# Substitutions in an antibody Fv against thymidylate synthase

The target is thymidylate synthase from an unclassified Sphingopyxis, possibly just one domain: MMTETSVVARVDTMVSSEVDGEVVIMSIESGHFFRLNHSASRIWDLLDTPKDLATLCRHLGDRFEMDAADGQADVVEFVSAMQAKGLLTVN

The starting Fv, numbered sequentially along its heavy (H:) and light (L:) chains: VH: QVQLVQSGSELKKPGASVKVSCKASEYTFDFRIMNWVKQAPGQGFEWMGWIFAGIDASTYAQGFTGRFVFSLDTSVSTAYLQISSLKAEDTATYYCANRNQGILAYWGQGTTVTVSS VL: DVVMTQTPPSLPVNPGEPASISCRSSQSVLDSDGDNMLHWYLQKPGQSPQLLIYKASNRASGVPDRFSGSGSGTDFTLKISWVEAEDVGVYFCSQSLGLDSTFGGGTKLEIK

Backbone model:
Amino acid sequence: MMTETSVVARVDTMVSSEVDGEVVIMSIESGHFFRLNHSASRIWDLLDTPKDLATLCRHLGDRFEMDAADGQADVVEFVSAMQAKGLLTVN
Amino acid sequence: QVQLVQSGSELKKPGASVKVSCKASEYTFDFRIMNWVKQAPGQGFEWMGWIFAGIDASTYAQGFTGRFVFSLDTSVSTAYLQISSLKAEDTATYYCANRNQGILAYWGQGTTVTVSS
Amino acid sequence: DVVMTQTPPSLPVNPGEPASISCRSSQSVLDSDGDNMLHWYLQKPGQSPQLLIYKASNRASGVPDRFSGSGSGTDFTLKISWVEAEDVGVYFCSQSLGLDSTFGGGTKLEIK
Repeated sequence: MMTETSVVARVDTMVSSEVDGEVVIMSIESGHFFRLNHSASRIWDLLDTPKDLATLCRHLGDRFEMDAADGQADVVEFVSAMQAKGLLTVN
Repeated sequence: QVQLVQSGSELKKPGASVKVSCKASEYTFDFRIMNWVKQAPGQGFEWMGWIFAGIDASTYAQGFTGRFVFSLDTSVSTAYLQISSLKAEDTATYYCANRNQGILAYWGQGTTVTVSS
Repeated sequence: DVVMTQTPPSLPVNPGEPASISCRSSQSVLDSDGDNMLHWYLQKPGQSPQLLIYKASNRASGVPDRFSGSGSGTDFTLKISWVEAEDVGVYFCSQSLGLDSTFGGGTKLEIK
């Protein structure tokens, strides 16, 4: 489903702030909170603007010194989980 | 290479609770989904759902939405499966598993929970 | 849900003979990249599952050449060109198109 050109973005109805270096997100619609760990917080920060999957993987590969193949699989898994919880969209 | 080490097997009475642990040895814990899989004696596998360390959030398969709770302790890279109000039908081996490139490639050794009166 | 139907449920074989196991899915397991997201596992007695074949036809590291996988879409086959005593166990197919996984019912390979 997800390809290199798929565009990943934050869901519009989420507001976020940072507590102790980790992002906290609140859904405006449900009032539910999510606390992102360090790695997830860095991914969330990169998505301050929408990015295609290839661009996102490159930034994360550089930051986390990931193997290209393993790194892409990790990012796809991460984005898929975030999408399933309503935090990110993929188009 | 990811290694998943689970807690030891348990003998329980109906109505008790059990908490199975699964310790991951690699940094991928933050990015990875931890899956839980049930295998009843002499039967195949039932995927129970997953927990995501990035936001400490879970998804449960149908049939596992009540008495089953996934949790994490990220400080020790450990995932947990808690089963409450144990029934005889919960007798099974429970596995934690990670994906590699979309494939459940890394499995714990399994934890056998036996529920008998 | 994608239902995986595996046949036969039991497969007694003499050492040195070939073996063949079938797996069918209720819908295509072909992903958008053209990969068949169908995998084969062996669970030896008392052990956790180990990956044998991934994406229909690729052998996992350390898996002997006598194991091969074939098929596409909904119909898949695992073949053992000659069975050895160490091959005893239960073979499972599995699909992984999404975040869920579903498994076949298993095939118990036994030495006659």

All structures and binding effects are predictions and may be mistaken.

## H:Phe31Ser/H:Thr59Ala/H:Arg99Phe

Target residues carry no prefix. H:Phe31 in CDR-H1 contacts Ser39, Ile43, Phe64 and Asp74, H:Thr59 hydrogen-bonds to Lys85, and H:Arg99 lies against Glu77. Is this mutant worth ordering?

Result: No, predicted binding drops sharply. No reliable pose emerges. An aromatic ring, a hydroxyl and a positive charge disappear together, so none can be singled out.

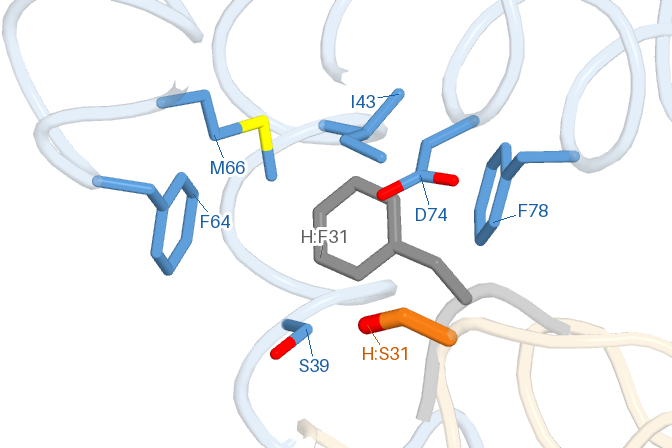
H:Phe31Ser overlaid on the parent pose near Ser39, Ile43, Phe64 and Asp74, with the old side chain gray, the new orange and target residues blue. The close-ups each come from a single predicted structure, whose polar contacts are dashed; a bond that most other predictions lack is treated as absent in the text.

## H:Phe52Trp/H:Gly54Asp/L:Ser32Glu

In CDR-H2, H:Phe52 rests on Phe78 and Ala81, and H:Gly54 hydrogen-bonds to Asn37, backbone to backbone. L:Ser32 bonds to Met1's backbone. Good or bad for binding?

Result: Very bad, the prediction says. The Fv's placement becomes uncertain, perhaps because larger side chains crowd these close contacts.

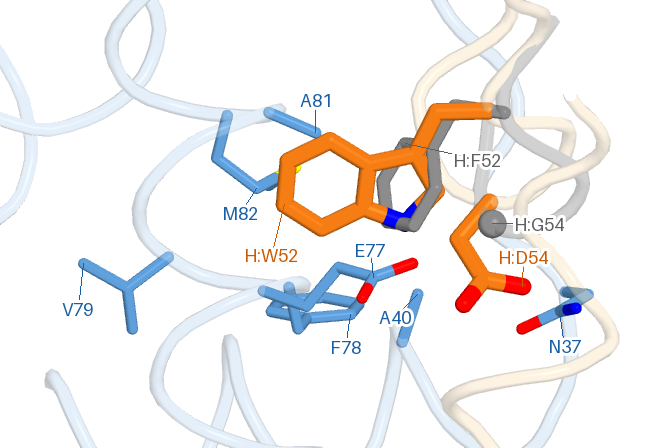
H:Phe52Trp and H:Gly54Asp overlaid on the parent pose near Asn37, Phe78 and Ala81.

## H:Ile33Leu

H:Ile33 in CDR-H1 touches Glu77 and Ala81, and its backbone hydrogen-bonds to Glu77. Should we worry about leucine here?

Result: Yes, binding is predicted to worsen. The pose is unresolved. This position may prefer a side chain that branches next to the backbone.

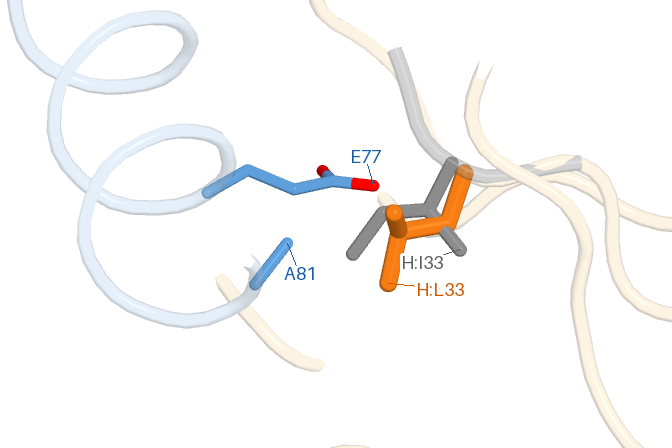
H:Ile33Leu beside Glu77 and Ala81.

## H:Asp30His

H:Asp30 in CDR-H1 hydrogen-bonds to Asn37 and Ser39. What does histidine do to binding?

Result: It weakens predicted binding. No dependable pose remains, and the ring may be too bulky for this polar spot.

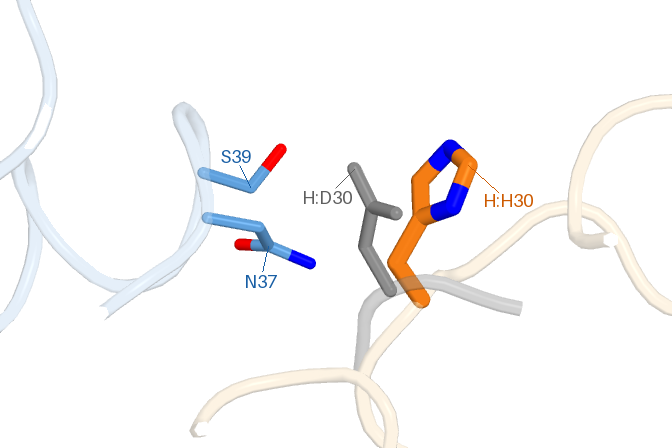
H:Asp30His beside Asn37 and Ser39.

## L:Leu99Arg

L:Leu99 in CDR-L3 sits against Ser80 on a target helix. Does arginine raise, lower or preserve binding?

Result: It greatly lowers predicted binding. The complex is poorly defined, plausibly because a long, charged side chain fits badly where leucine nestles.

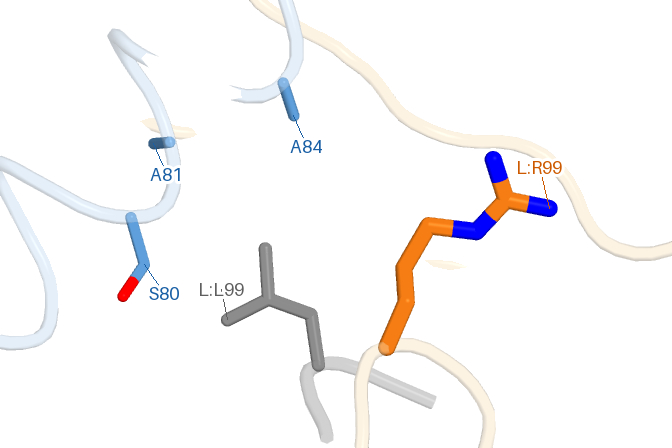
L:Leu99Arg overlaid on the parent pose near Ser80, Ala81 and Ala84.

## H:Gly54Asp

Here the glycine that pairs with Asn37's backbone changes alone. Does the mutant bind better or worse than the parent sequence?

Result: Far worse in the prediction, with no trustworthy pose. Such a close backbone approach probably leaves little room for a side chain. This substitution alone could account for the earlier mutant containing it.

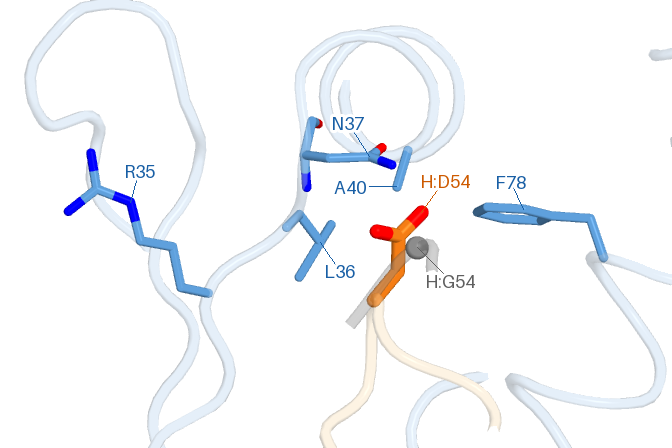
H:Gly54Asp overlaid on the parent pose near Asn37, Ala40 and Phe78.

## H:Ile33Thr/H:Asn100Trp

H:Ile33 touches Glu77 and Ala81, while H:Asn100 in CDR-H3 has no consistent target contact. Good or bad?

Result: Good for predicted binding, and this becomes the parent sequence. H:Thr33 keeps isoleucine's branching and backbone bond while adding a side-chain hydrogen bond to Glu77. H:Trp100 bonds to Asp70. Both offer donors to acidic residues, so either could help. Nearby, H:Tyr27 picks up Met66 and Asp74, while H:Asp30 loses its hydrogen bonds and H:Phe31 leaves Ile43.

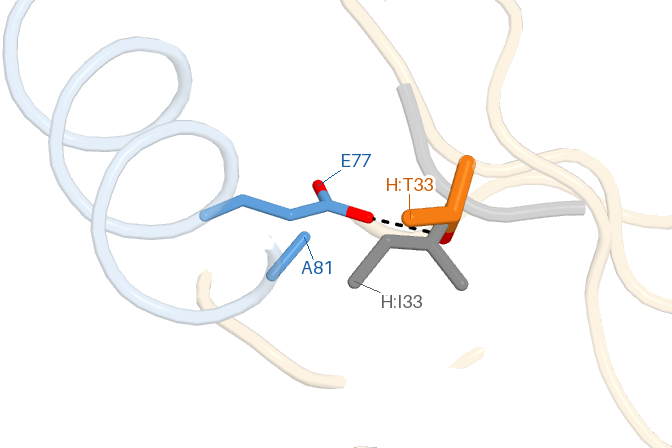
H:Ile33Thr beside Glu77 and Ala81.

## H:Ala53Lys/H:Arg99Asp/L:Asp31Thr

H:Ala53 grazes Asn37, H:Arg99 in CDR-H3 meets Glu77, and L:Asp31 touches Met1. Might this mutant wreck binding?

Result: Yes, a large loss is predicted. No convincing pose is found. Aspartate could repel Glu77, although the other substitutions may share the blame.

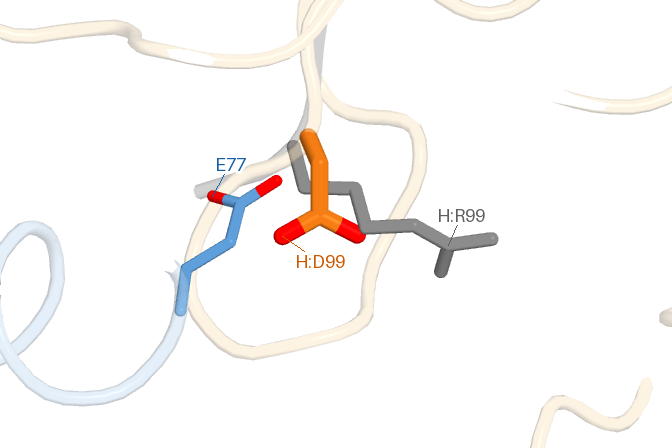
H:Arg99Asp overlaid on the parent pose near Glu77.

## H:Tyr27Ile/H:Ile55Phe/L:Asp33Gly

H:Tyr27 touches Met66 and hydrogen-bonds to Asp74. H:Ile55 in CDR-H2 contacts Leu36, Met82 and Lys85, and L:Asp33 brushes Met1 and Met2. What happens to binding?

Result: Predicted binding weakens. H:Phe55 additionally reaches Phe34 and Ala81, and L:Gly33 still skims Met1, but H:Ile27 has no lasting contact and H:Arg99 leaves Glu77. Losing tyrosine's ring and hydroxyl may outweigh the extra packing.

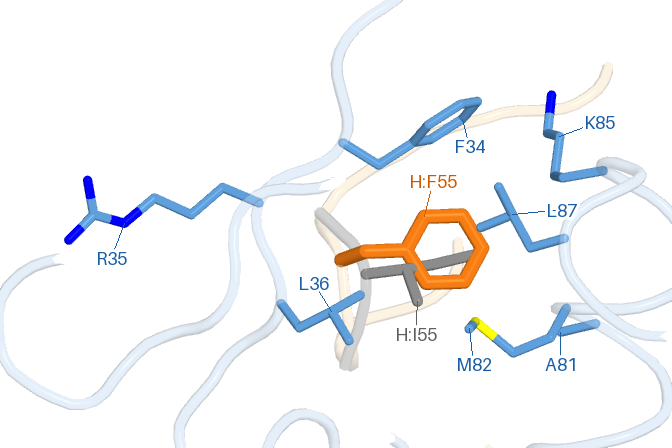
H:Ile55Phe among Phe34, Leu36, Ala81, Met82 and Lys85.

## H:Gly54Arg

Consider arginine in place of the glycine bonded to Asn37. Does it raise, lower or preserve binding?

Result: It lowers predicted binding steeply and leaves the pose in doubt. Both charges now fare badly here, suggesting that space is the problem.

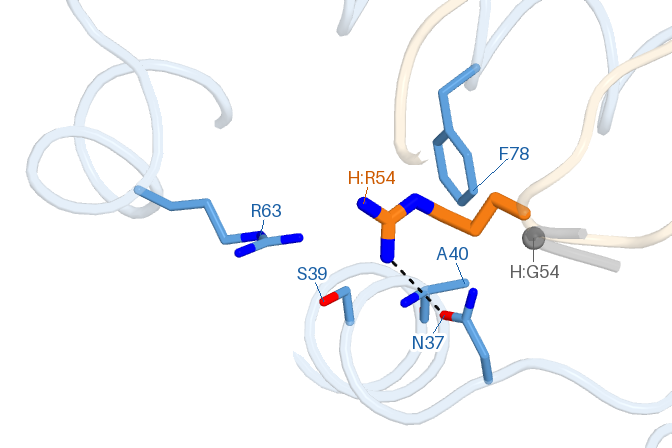
H:Gly54Arg near Asn37, Ser39, Ala40 and Phe78.

## L:Leu99Ile

L:Leu99 now rests on both Ser80 and Ala81. Is its isomer worth ordering?

Result: No, predicted binding is far worse. The Fv cannot be placed reliably. Since isoleucine is similarly hydrophobic, leucine's shape seems to matter, though the contacts do not explain so large an effect.

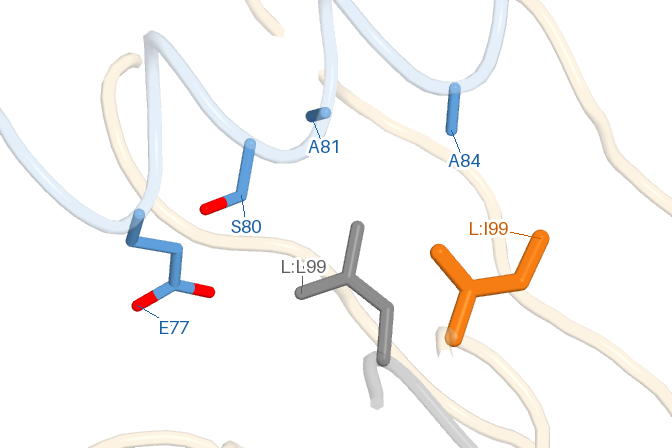
L:Leu99Ile near Ser80, Ala81 and Ala84.

## H:Arg32Leu/H:Ser58Arg/H:Thr59Lys

H:Arg32 in CDR-H1 forms a salt bridge with Asp74. H:Thr59 and the backbone of H:Ser58 hydrogen-bond to Lys85. Good or bad?

Result: Very bad for predicted binding, with no settled pose. Leucine cannot form the salt bridge, and the new positive charges may repel Lys85. Either could be responsible.

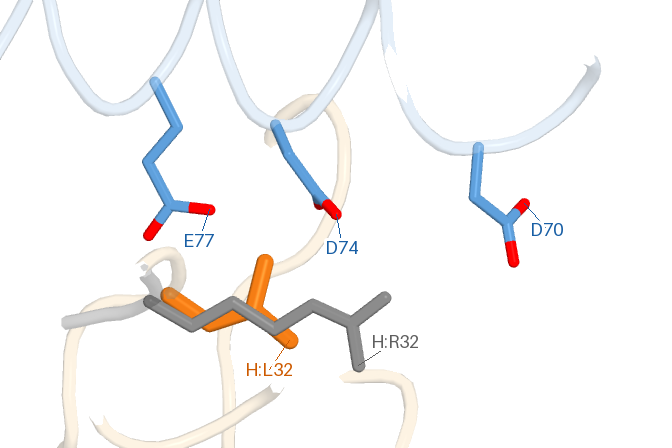
H:Arg32Leu overlaid on the parent pose near Asp70, Asp74 and Glu77.

## H:Arg99Lys

H:Arg99 lies against Glu77, and lysine keeps its charge. Is there cause for worry?

Result: Yes, binding is expected to worsen. Lysine still touches Glu77, but H:Thr33 loses its backbone bond to that residue, and L:Leu99 leaves Ser80 and Ala81. Arginine's broad, flat end may help seat neighbouring loops on the helix.

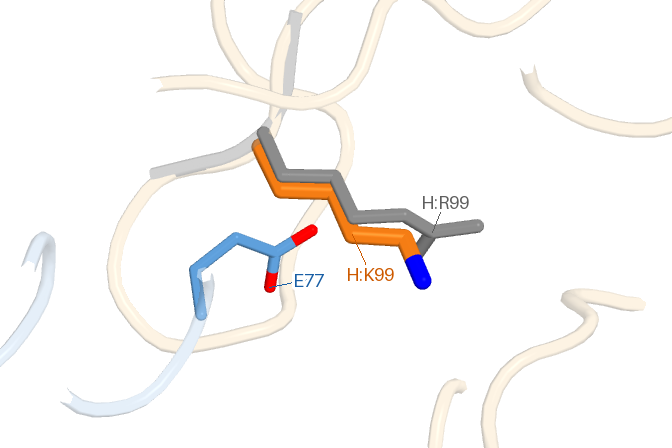
H:Arg99Lys beside Glu77.

## H:Gly54Ala/H:Arg99Leu

H:Gly54 bonds to Asn37, and H:Arg99 contacts Glu77. What does this pair do to binding?

Result: It weakens predicted binding. Alanine keeps the backbone bond and touches Phe78, and leucine still meets Glu77. Despite small gains elsewhere, H:Tyr27 loses Met66 and Asp74. The added methyl or the missing arginine may shift the fit.

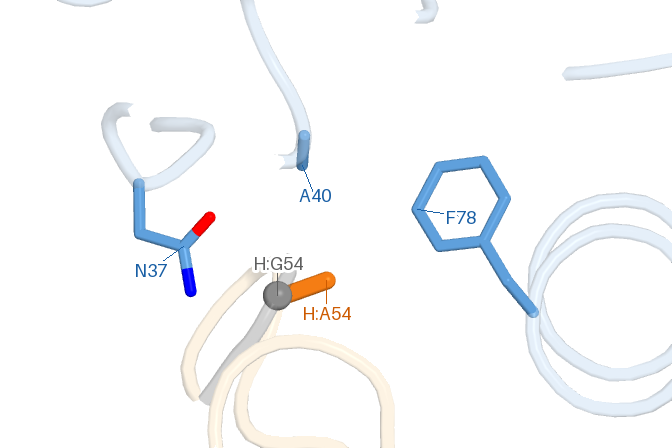
H:Gly54Ala near Asn37, Ala40 and Phe78.

## H:Asp30Ser/H:Gln101Arg/L:Asp33Asn

These residues make only glancing contacts: H:Asp30 with Asn37 and Phe78, H:Gln101 in CDR-H3 with Ala73, and L:Asp33 with Met1 and Met2. Does the mutant raise, lower or preserve binding?

Result: It raises predicted binding and becomes the parent sequence. H:Arg101 forms a salt bridge with Asp70, bonds to Ala69's backbone and leans on Ala73. H:Ser30's backbone bonds to Asn37, while L:Asn33 only brushes the N-terminus. Each substitution makes the Fv less negative, which may suit this acidic surface, but their contributions cannot be separated.

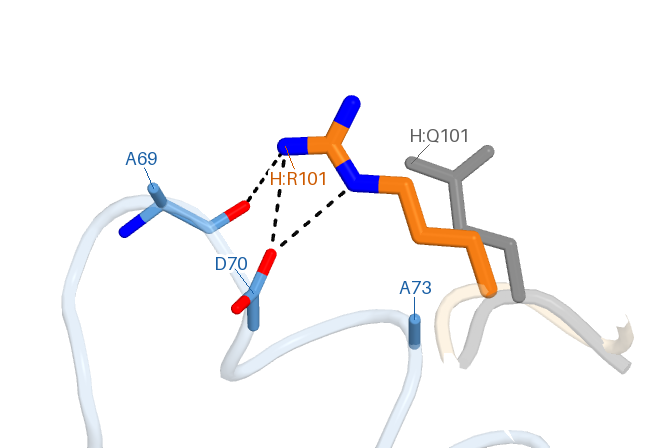
H:Gln101Arg near Ala69, Asp70 and Ala73.

## H:Gly102Gln

H:Gly102 in CDR-H3 makes no regular target contact. Does glutamine bind better or worse than the parent sequence?

Result: Better in the prediction, so it is carried forward. Glutamine touches Met1 and hydrogen-bonds to Ala73's backbone, apparently bridging an unfilled gap. H:Tyr27 also reaches Glu65, and H:Phe31 trades Met66 for Asp74 and Val75.

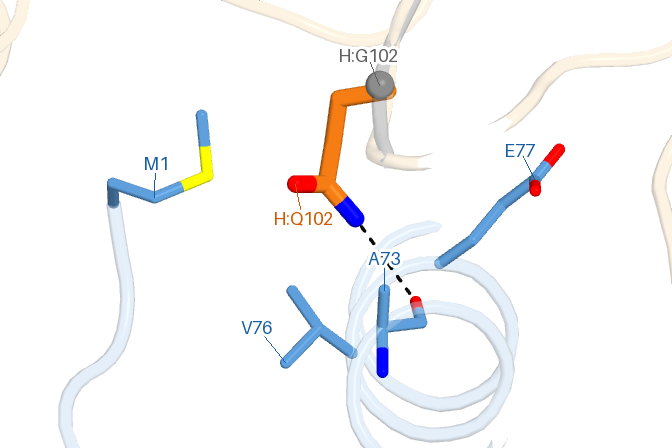
H:Gly102Gln near Met1, Ala73, Val76 and Glu77.

## The final design

The best design carries H:Asp30Ser/H:Ile33Thr/H:Asn100Trp/H:Gln101Arg/H:Gly102Gln/L:Asp33Asn. It is predicted to bind far better than the start, with a confidently modelled interface.

Its sequence: VH: QVQLVQSGSELKKPGASVKVSCKASEYTFSFRTMNWVKQAPGQGFEWMGWIFAGIDASTYAQGFTGRFVFSLDTSVSTAYLQISSLKAEDTATYYCANRWRQILAYWGQGTTVTVSS VL: DVVMTQTPPSLPVNPGEPASISCRSSQSVLDSNGDNMLHWYLQKPGQSPQLLIYKASNRASGVPDRFSGSGSGTDFTLKISWVEAEDVGVYFCSQSLGLDSTFGGGTKLEIK

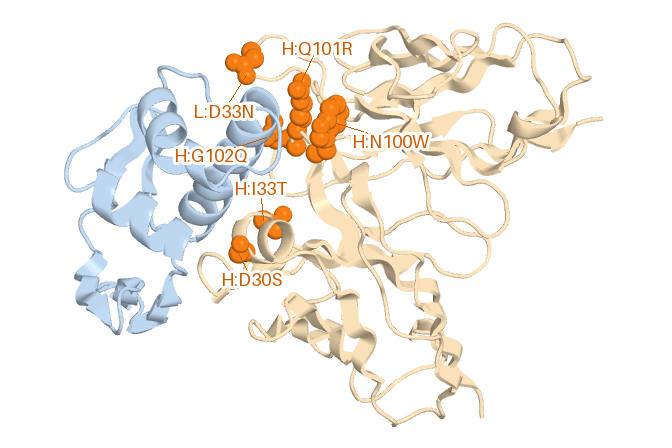
The final complex, with the target pale blue, the binder pale orange and substituted side chains as orange spheres.

## What this target wants

The predictions favor hydrogen-bond donors and positive charge along the acidic helix bearing Asp70, Asp74 and Glu77. H:Tyr27 and H:Arg32 meet Asp74, H:Thr33 and H:Arg99 meet Glu77, and H:Trp100 and H:Arg101 meet Asp70. H:Gln102 adds a neutral donor for Ala73's backbone.

Aromatic and aliphatic side chains supply the packing: H:Phe31 by Phe64 and Phe78, H:Trp50 and H:Phe52 over Ala81, H:Ile55 among Leu36, Met82 and Leu87, and L:Leu99 on Ser80 and Ala81. Beside Asn37, the predictions favor glycine at H:54 and a small residue at H:30.

They disfavor large or charged side chains at H:54, and possibly added positive charge near Lys85. Even conservative swaps look costly where the fit is already close, as with leucine at H:33, lysine at H:99 and isoleucine at L:99. Every predicted gain includes a CDR-H3 position that previously made little or no contact.